Side-chain edits in a minibinder against a bacterial ribosome-associated protein

The target was a bacterial ribosome-associated protein, or possibly one domain of it. Its binding site comprised helices and loops, with small residues flanked by mostly basic side chains. All structures and binding effects described here were computed, and none was measured.

Target sequence: MSEFTLNSGDEYIELYKVLKAEGMTSAGAEAKHAIAEGLVLVNNEVETRKRKKLLPGDLVSFNGETVKIVAAQ

Starting 81-residue binder: SNYIFEDLLESIKDAQMYVRILKDSEEPKDKKTYRQFKALLKEARANIDKADDDIYAAQFQKFMNVFMANDKLLKERLAAQ

Predicted structure:
């Protein structure tokens, strides 16, 4: 399971940006499409809000891959 | 609220990145994808000043279609950076 570390000073990251930053999609447009289609899980539940704010401890799953959001140190 | 202009600008940035990654490749698939992005970027430059959300949405859809059609290739090339 991979971890995405928030940038220093950020309290959250938007869902589609995590998919793009982790290489789970090749582009932001693809991430937004996957979310709208109900293919992405946040904390094991389908999430269709492209700009869902993710906090430390949240899990993002797509295509059998899972990423945990972690706070900046 | 309406995010279509921001989504189009992001797609332009993504396409510009892939143009740079693919620019000097001799692989036929890479050359084809490079030409697709170059054509889209030229069209987008002509359309960005139109200030028309329907034009922006149509342009965004074209970018999305190319990203999705080439997903495996683009992921492979980005991972090789």
């Amino acid at each position: 399971m991979s971890e995405f570390t928030l940038n220093s000073g950020d309290e959250y990251i938007e869902l589609y940006k995590v998919l793009k930053a982790e290489g789970m999609t090749s582009a932001g447009a693809e991430a937004k499409h996957a979310i709208a289609e109900g293919l992405v899980l946040v904390n094991n539940e389908v999430e269709t809000r492209k700009r869902k704010k993710l906090l430390p401890g949240d899990l993002v799953s797509f295509n059998g891959e899972t990423v945990k959001i972690v706070a900046a140190q | 609220s309406n995010y279509i202009f921001e989504d189009l600008l992001e797609s332009i940035k993504d396409a510009q990145m892939y143009v740079r990654i693919l620019k000097d490749s001799e692989e036929p698939k890479d050359k084809k994808t490079y030409r697709q992005f170059k054509a889209l970027l030229k069209e987008a430059r002509a359309n960005i000043d139109k200030a028309d959300d329907d034009i922006y949405a149509a342009q965004f859809q074209k970018f999305m279609n190319v990203f999705m059609a080439n997903d495996k290739l683009l992921k492979e090339r980005l991972a090789a950076q």

The binder's first helix faced target K20, K32 and R51, while its third lay along the target from M24 to H33. Each trial edited the best design so far, called the reference, and was compared with it. Edited residues always belong to the binder.

Trial 1 made the edit L78R in the third helix, where leucine had no lasting contact with the target. Predicted affinity was much higher, and the variant became the reference. Arginine hydrogen-bonded to the backbone of target K20. Its longer reach probably outweighed the loss of hydrogen bonds from binder D71 to the target S26 side chain and from binder K75 to the target M24 backbone.

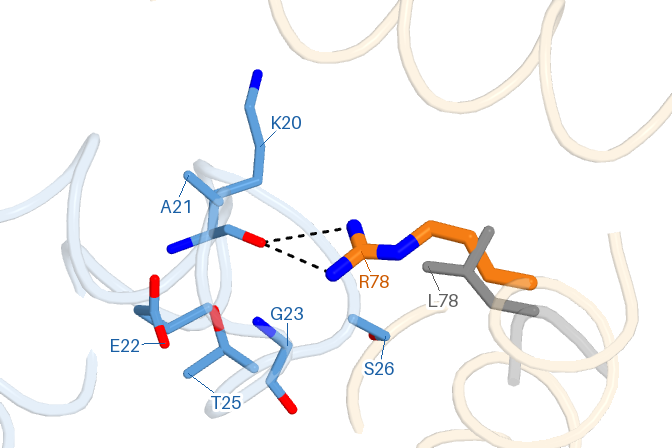
L78R near target K20, with the old side chain in gray, the new one in orange and target residues in blue. Throughout, dashed lines are the polar contacts of just the one model drawn; the description keeps to bonds found in a majority of the models.

Trial 2 combined D7Q, E10D, D14Q and D71K. Among them, the first three original residues formed salt bridges with target K20, K32 and R51, while D71 lay against target E30. The variant was expected to be a much weaker binder. It could not be placed reliably, perhaps because acidic partners of the basic patch had been removed.

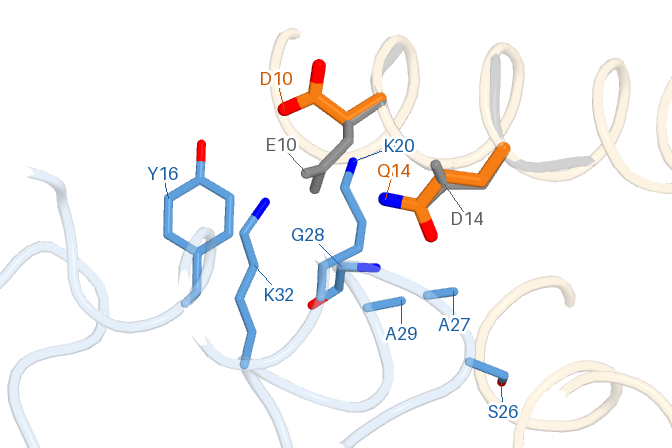
E10D and D14Q, overlaid on the reference pose, near target K20, G28 and K32.

Trial 3 introduced E6R, E10D, Y18I and R78K. E6 had paired with target R51 and E10 with target K20 and K32, while Y18 and R78 bonded to the target backbone. The edits were predicted to weaken binding greatly, and no dependable complex emerged. Charge repulsion and lost backbone bonds were both plausible causes.

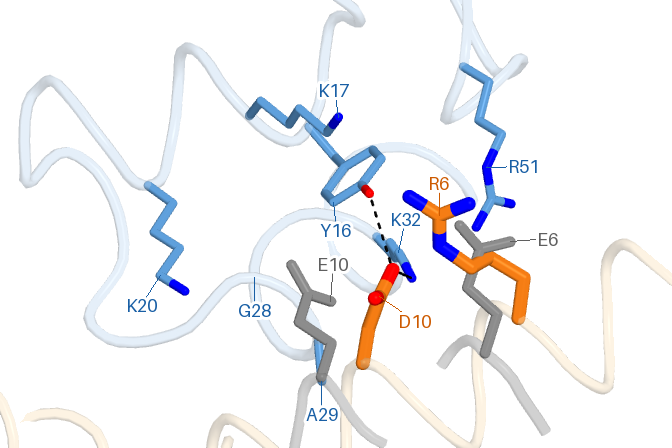
E10D and E6R with target K20, K32 and R51.

In trial 4, D7E lengthened a first-helix aspartate that bridged target K32 and R51. Predicted affinity was much lower. Glutamate kept only the bridge to K32, and binder E6 also lost its bridge to R51. Because the charge was unchanged, side-chain length appeared to matter here.

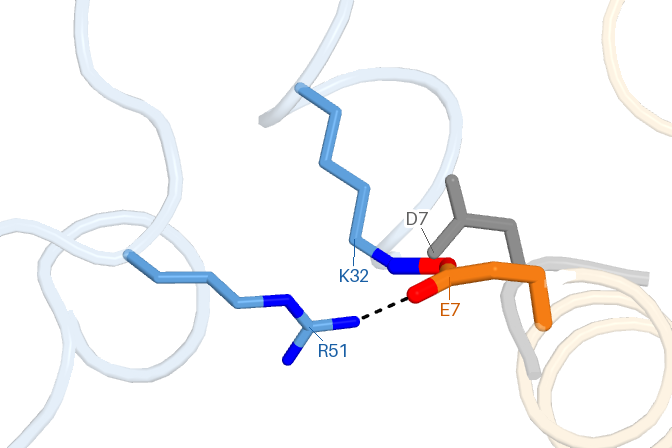
D7E beside target K32 and R51.

Trial 5 tested Y3Q in the binder's opening loop, where tyrosine rested against target R51. This was predicted to weaken binding substantially. Glutamine still touched R51 and hydrogen-bonded to it, but the bridge from binder E6 disappeared. An aromatic ring may suit arginine's flat guanidinium group better than a flexible amide does.

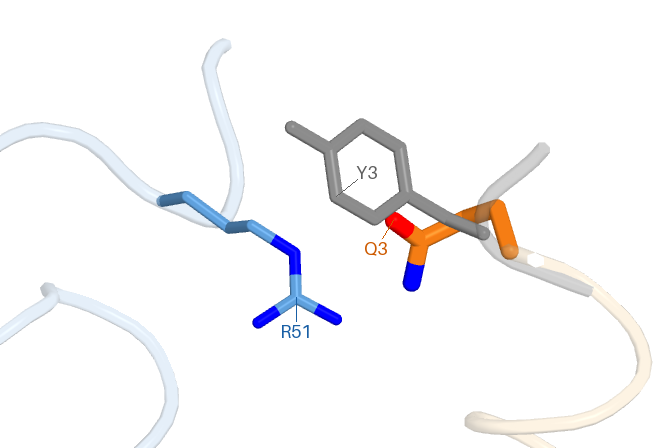
Y3Q beside target R51.

Trial 6 combined E10D, D14T, Y18L and R78K. Both original acids had paired with target K20, and D14, Y18 and R78 had bonded to the target backbone at G28, S26 and K20, respectively. Predicted affinity fell sharply. The binding arrangement was uncertain, possibly because the replacements could not maintain these polar links.

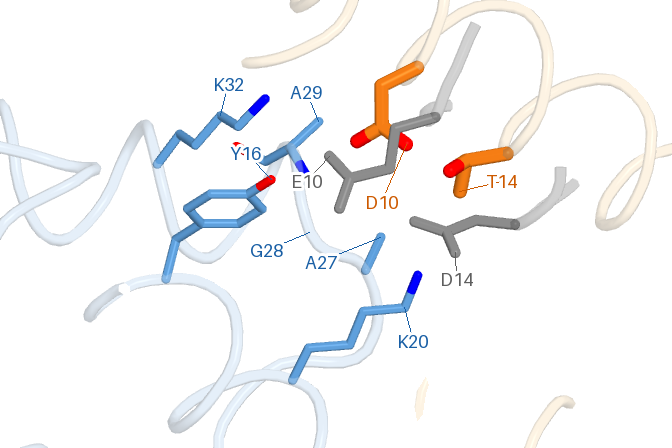
E10D and D14T with target K20, G28 and K32.

Trial 7 made the edit D71S in the third helix, where aspartate bonded to the target S26 backbone but pressed against the like-charged target E30. The variant was expected to be a stronger binder and became the reference. Serine hydrogen-bonded to E30, and the backbone of binder F67 gained a bond to S26. Exchanging repulsion for a hydrogen bond probably explained the gain.

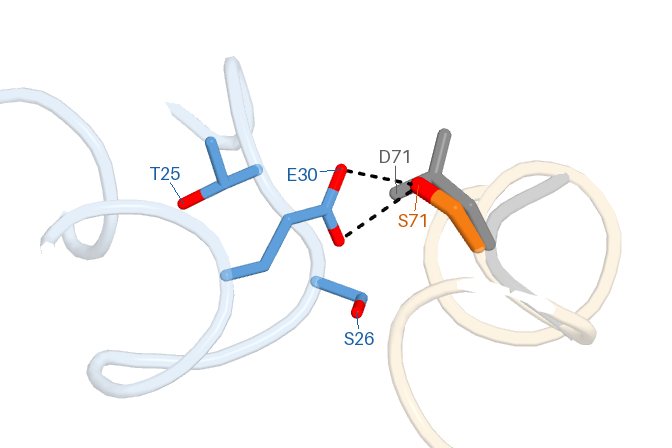
D71S with target S26 and E30.

In trial 8, K75M replaced a third-helix lysine lying across target T25 and S26. Predicted affinity was lower. Methionine touched the same residues, so the contacts did not explain the difference.

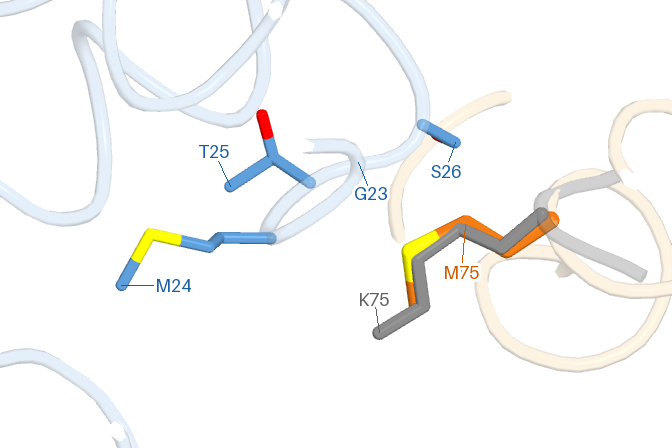
K75M beside target T25 and S26.

Trial 9 introduced Y3E, E10Q, M64V and K75Q. Y3 had touched target R51, E10 target K20 and K32, M64 target A29 and H33, and K75 target T25 and S26. A much weaker binder was predicted. Positions 64 and 75 kept their partners, and E3 formed bridges to target K50 and R51, but Q10 only grazed K20 and binder E6 lost its bridge. Losing the charge at position 10 or the ring at position 3 may have contributed.

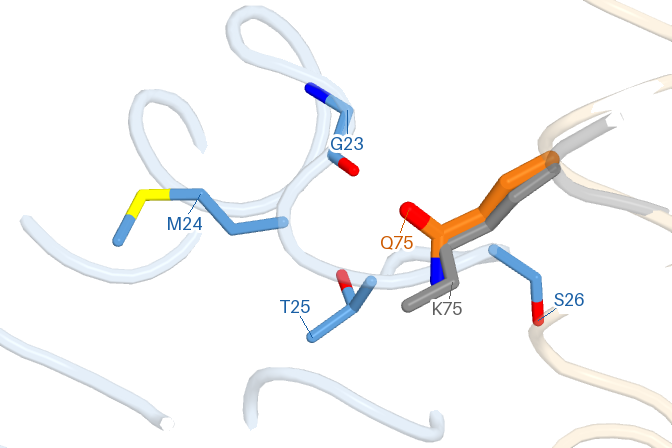
K75Q beside target T25 and S26.

Trial 10 tested M64L, where the third helix met target A29 and H33. Predicted affinity was essentially unchanged, and the reference was retained. Leucine kept both contacts, although binder M68 no longer touched target E30. The two similarly sized hydrophobic residues seemed interchangeable.

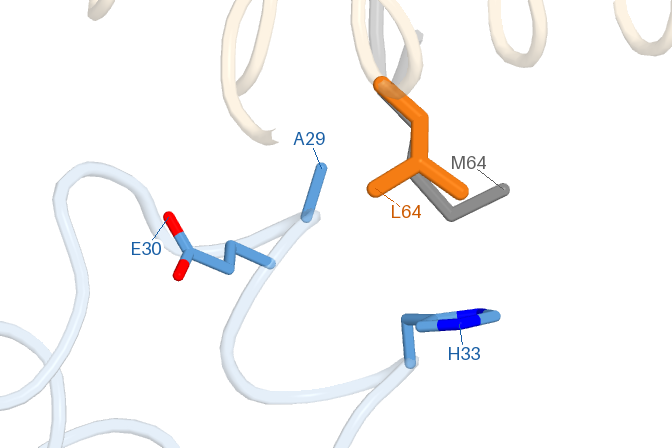
M64L with target A29, E30 and H33.

Trial 11 combined D14L, M68A, S71N and R78K. D14 and R78 had engaged target K20, M68 had touched target E30 and H33, and S71 had bonded to E30. The set was predicted to weaken binding greatly and gave no trustworthy placement. One possible cause was that leucine could supply neither the salt bridge nor the hydrogen bond of D14.

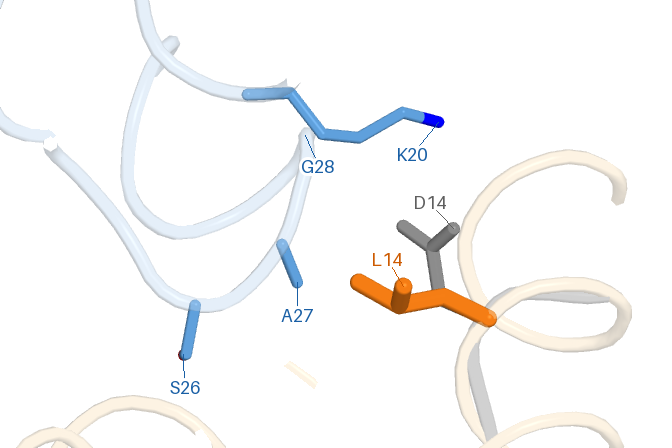
D14L, overlaid on the reference pose, near target K20, A27 and G28.

In trial 12, F67I replaced a third-helix ring that covered target A27 and A29. The variant was expected to be a weaker binder. Isoleucine reached only A27, and its backbone made no bond to target S26, although binder E10 gained contact with target Y16. The broader phenylalanine probably spanned the two alanines better.

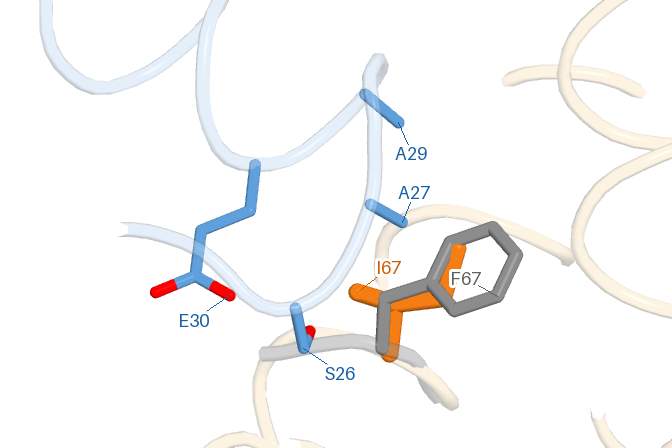
F67I with target S26, A27 and A29.

Trial 13 introduced D14Y, M64Y, L74N and R78L. D14 and R78 had held target K20, M64 had met target A29 and H33, and L74 had rested on target S26. Predicted affinity was far lower, and the binder's position was unresolved. Added bulk and the removal of both partners of K20 were possible reasons.

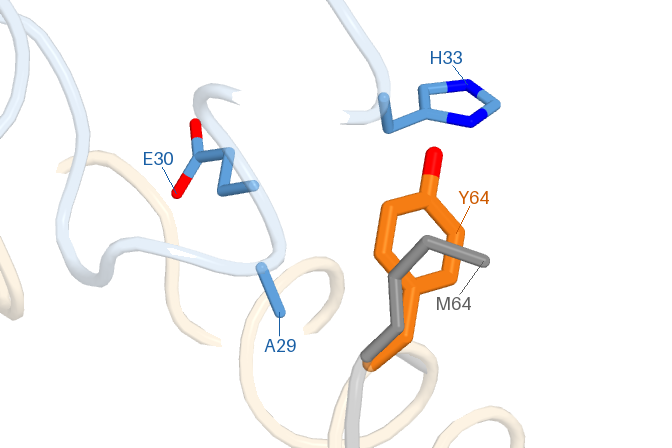
M64Y, overlaid on the reference pose, near target A29, E30 and H33.

Trial 14 combined S11I, M64V, S71H and L74Q. S11 in the first helix had brushed target A29, and the other three lined target S26, A29, E30 and H33. The variant was expected to be a much weaker binder. No reliable arrangement was found, so crowding by larger residues at positions 11 and 71 remained a conjecture.

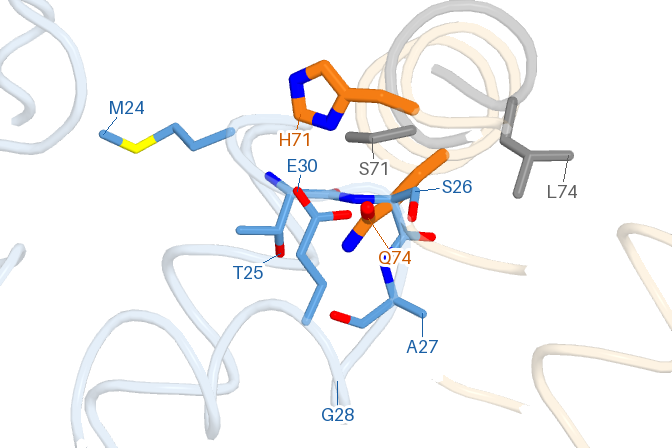
S71H and L74Q, overlaid on the reference pose, near target S26 and E30.

Trial 15 made the edits D7S, F67Y, L74F and R78F. D7 had bridged target K32 and R51, F67 and L74 had covered target S26, A27 and A29, and R78 had bonded to the target K20 backbone. Predicted affinity dropped steeply, leaving no credible model of the complex. Lost polar contacts and extra aromatic bulk could each have contributed.

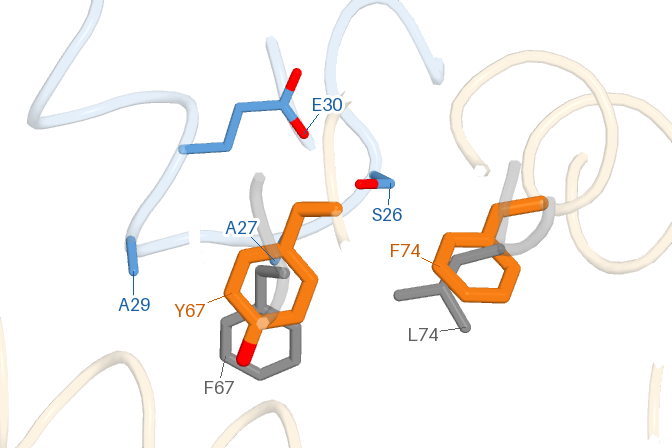
F67Y and L74F with target S26, A27 and A29.

Trial 16 combined S11T, A51K, F60S and M64L. S11 had brushed target A29, F60 and M64 had rested against it, M64 also met target H33, and loop residue A51 had no persistent contact. The edits were predicted to strengthen binding, and all were carried into the reference. L64 touched target A29, E30 and H33, T11 still grazed A29, and K51 and S60 made no lasting contact. Binder E10 exchanged its bridge to target K20 for a hydrogen bond to target Y16, while binder E6 lost its bridge and binder F67 its backbone bond. Since M64L alone had been neutral, the gain presumably involved the other edits, but the contacts did not show which.

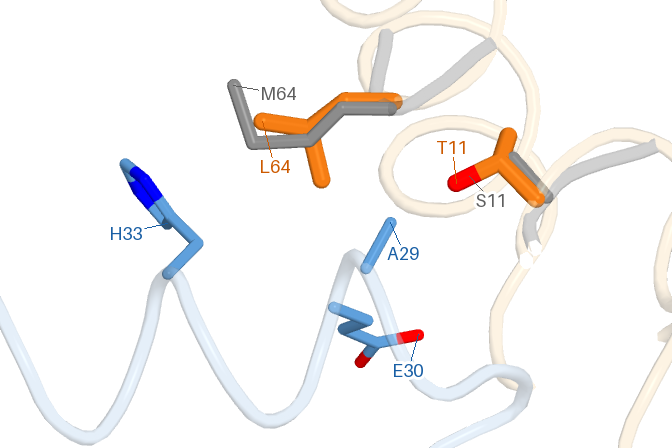
M64L and S11T with target A29, E30 and H33.

Trial 17 introduced Y3E, M68N, S71W and K75Q, at positions touching target R51, H33, E30 and the T25–S26 pair, respectively. A far weaker binder was expected, and its orientation was uncertain. Tryptophan may have been too large for the serine's place, although no edit was isolated.

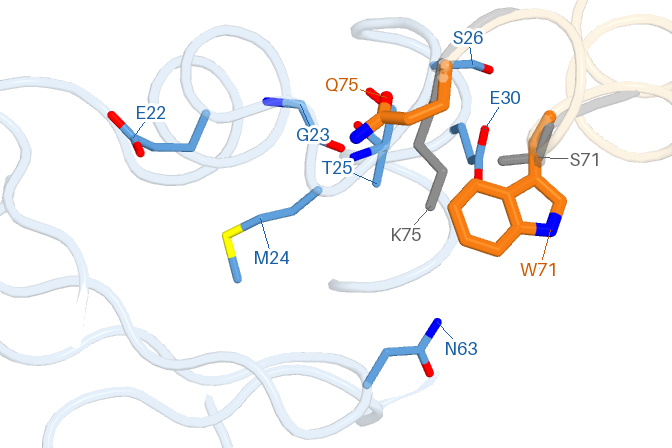
S71W and K75Q, overlaid on the reference pose, near target T25, S26 and E30.

In trial 18, L74A shortened the third-helix leucine resting on target S26. This was predicted to weaken binding markedly. The binder shifted, with alanine touching target G23 and bonding through its backbone to S26, while binder R77 and R78 bonded to the target backbone at K20 and E22. Binder F67, S71 and K75 lost their respective links to target A29, E30 and T25. Leucine's bulk had probably kept the helix in register.

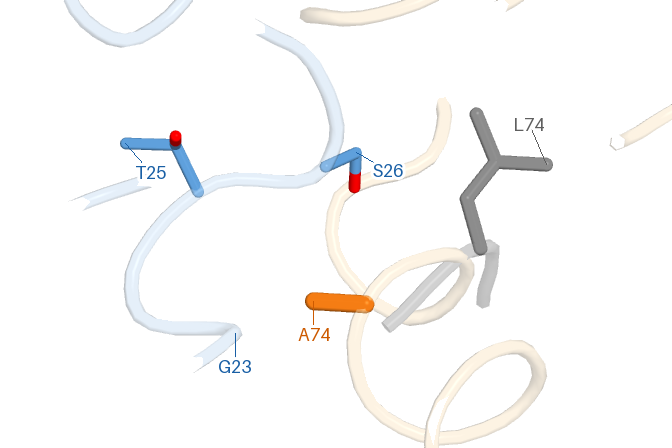
L74A near target G23, T25 and S26, with the old binder overlaid on the new pose.

Trial 19 tested D14N, at a first-helix aspartate that bridged target K20, touched target A27 and bonded to the target G28 backbone. Predicted affinity was much lower. Asparagine kept the A27 and G28 contacts but lost K20. Binder E10 also lost its bond to target Y16, while binder R78 gained one to the target S26 backbone. Because asparagine is nearly the same shape as aspartate, the missing charge was the likely cause.

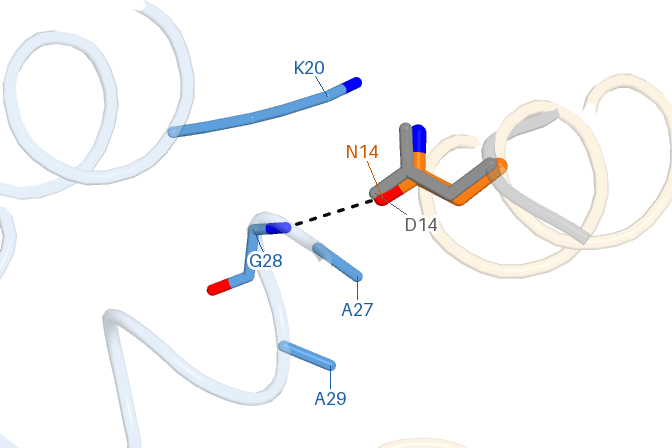
D14N with target K20, A27 and G28.

The best design overall came from trial 16 and carried S11T, A51K, F60S, M64L, D71S and L78R. Its interface was modelled with confidence, and its predicted affinity was much higher than that of the starting binder.

Final sequence: SNYIFEDLLETIKDAQMYVRILKDSEEPKDKKTYRQFKALLKEARANIDKKDDDIYAAQSQKFLNVFMANSKLLKERRAAQ

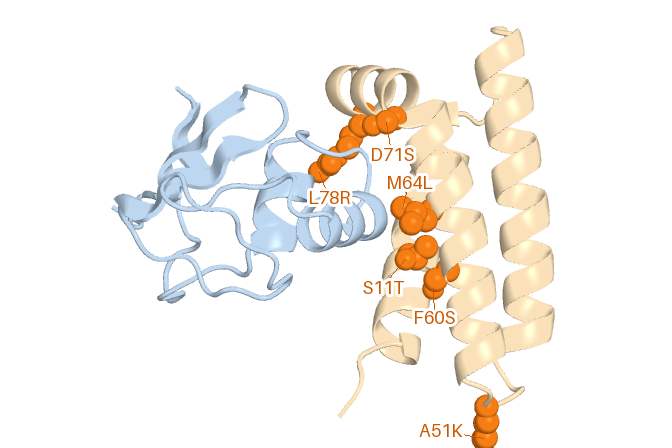
The final complex, with the target in pale blue, the binder in pale orange and side chains that differ from the start as orange spheres.

Against the target's basic K20, K32 and R51, the predictions favored aspartate at binder positions 7 and 14 and tyrosine at 3. Glutamate at 10 and tyrosine at 18 also made polar contacts, though they were only edited alongside other residues. On the binder's third helix, the predictions favored leucine or methionine at 64, phenylalanine at 67 over the target's alanines, a small neutral hydrogen-bonding residue at 71 beside target E30, leucine at 74, lysine at 75, and arginine at 78 to reach the target backbone. They disfavored lengthening the acid at 7, neutralizing the one at 14, placing an acid at 71, and shrinking the side chains at 67 or 74.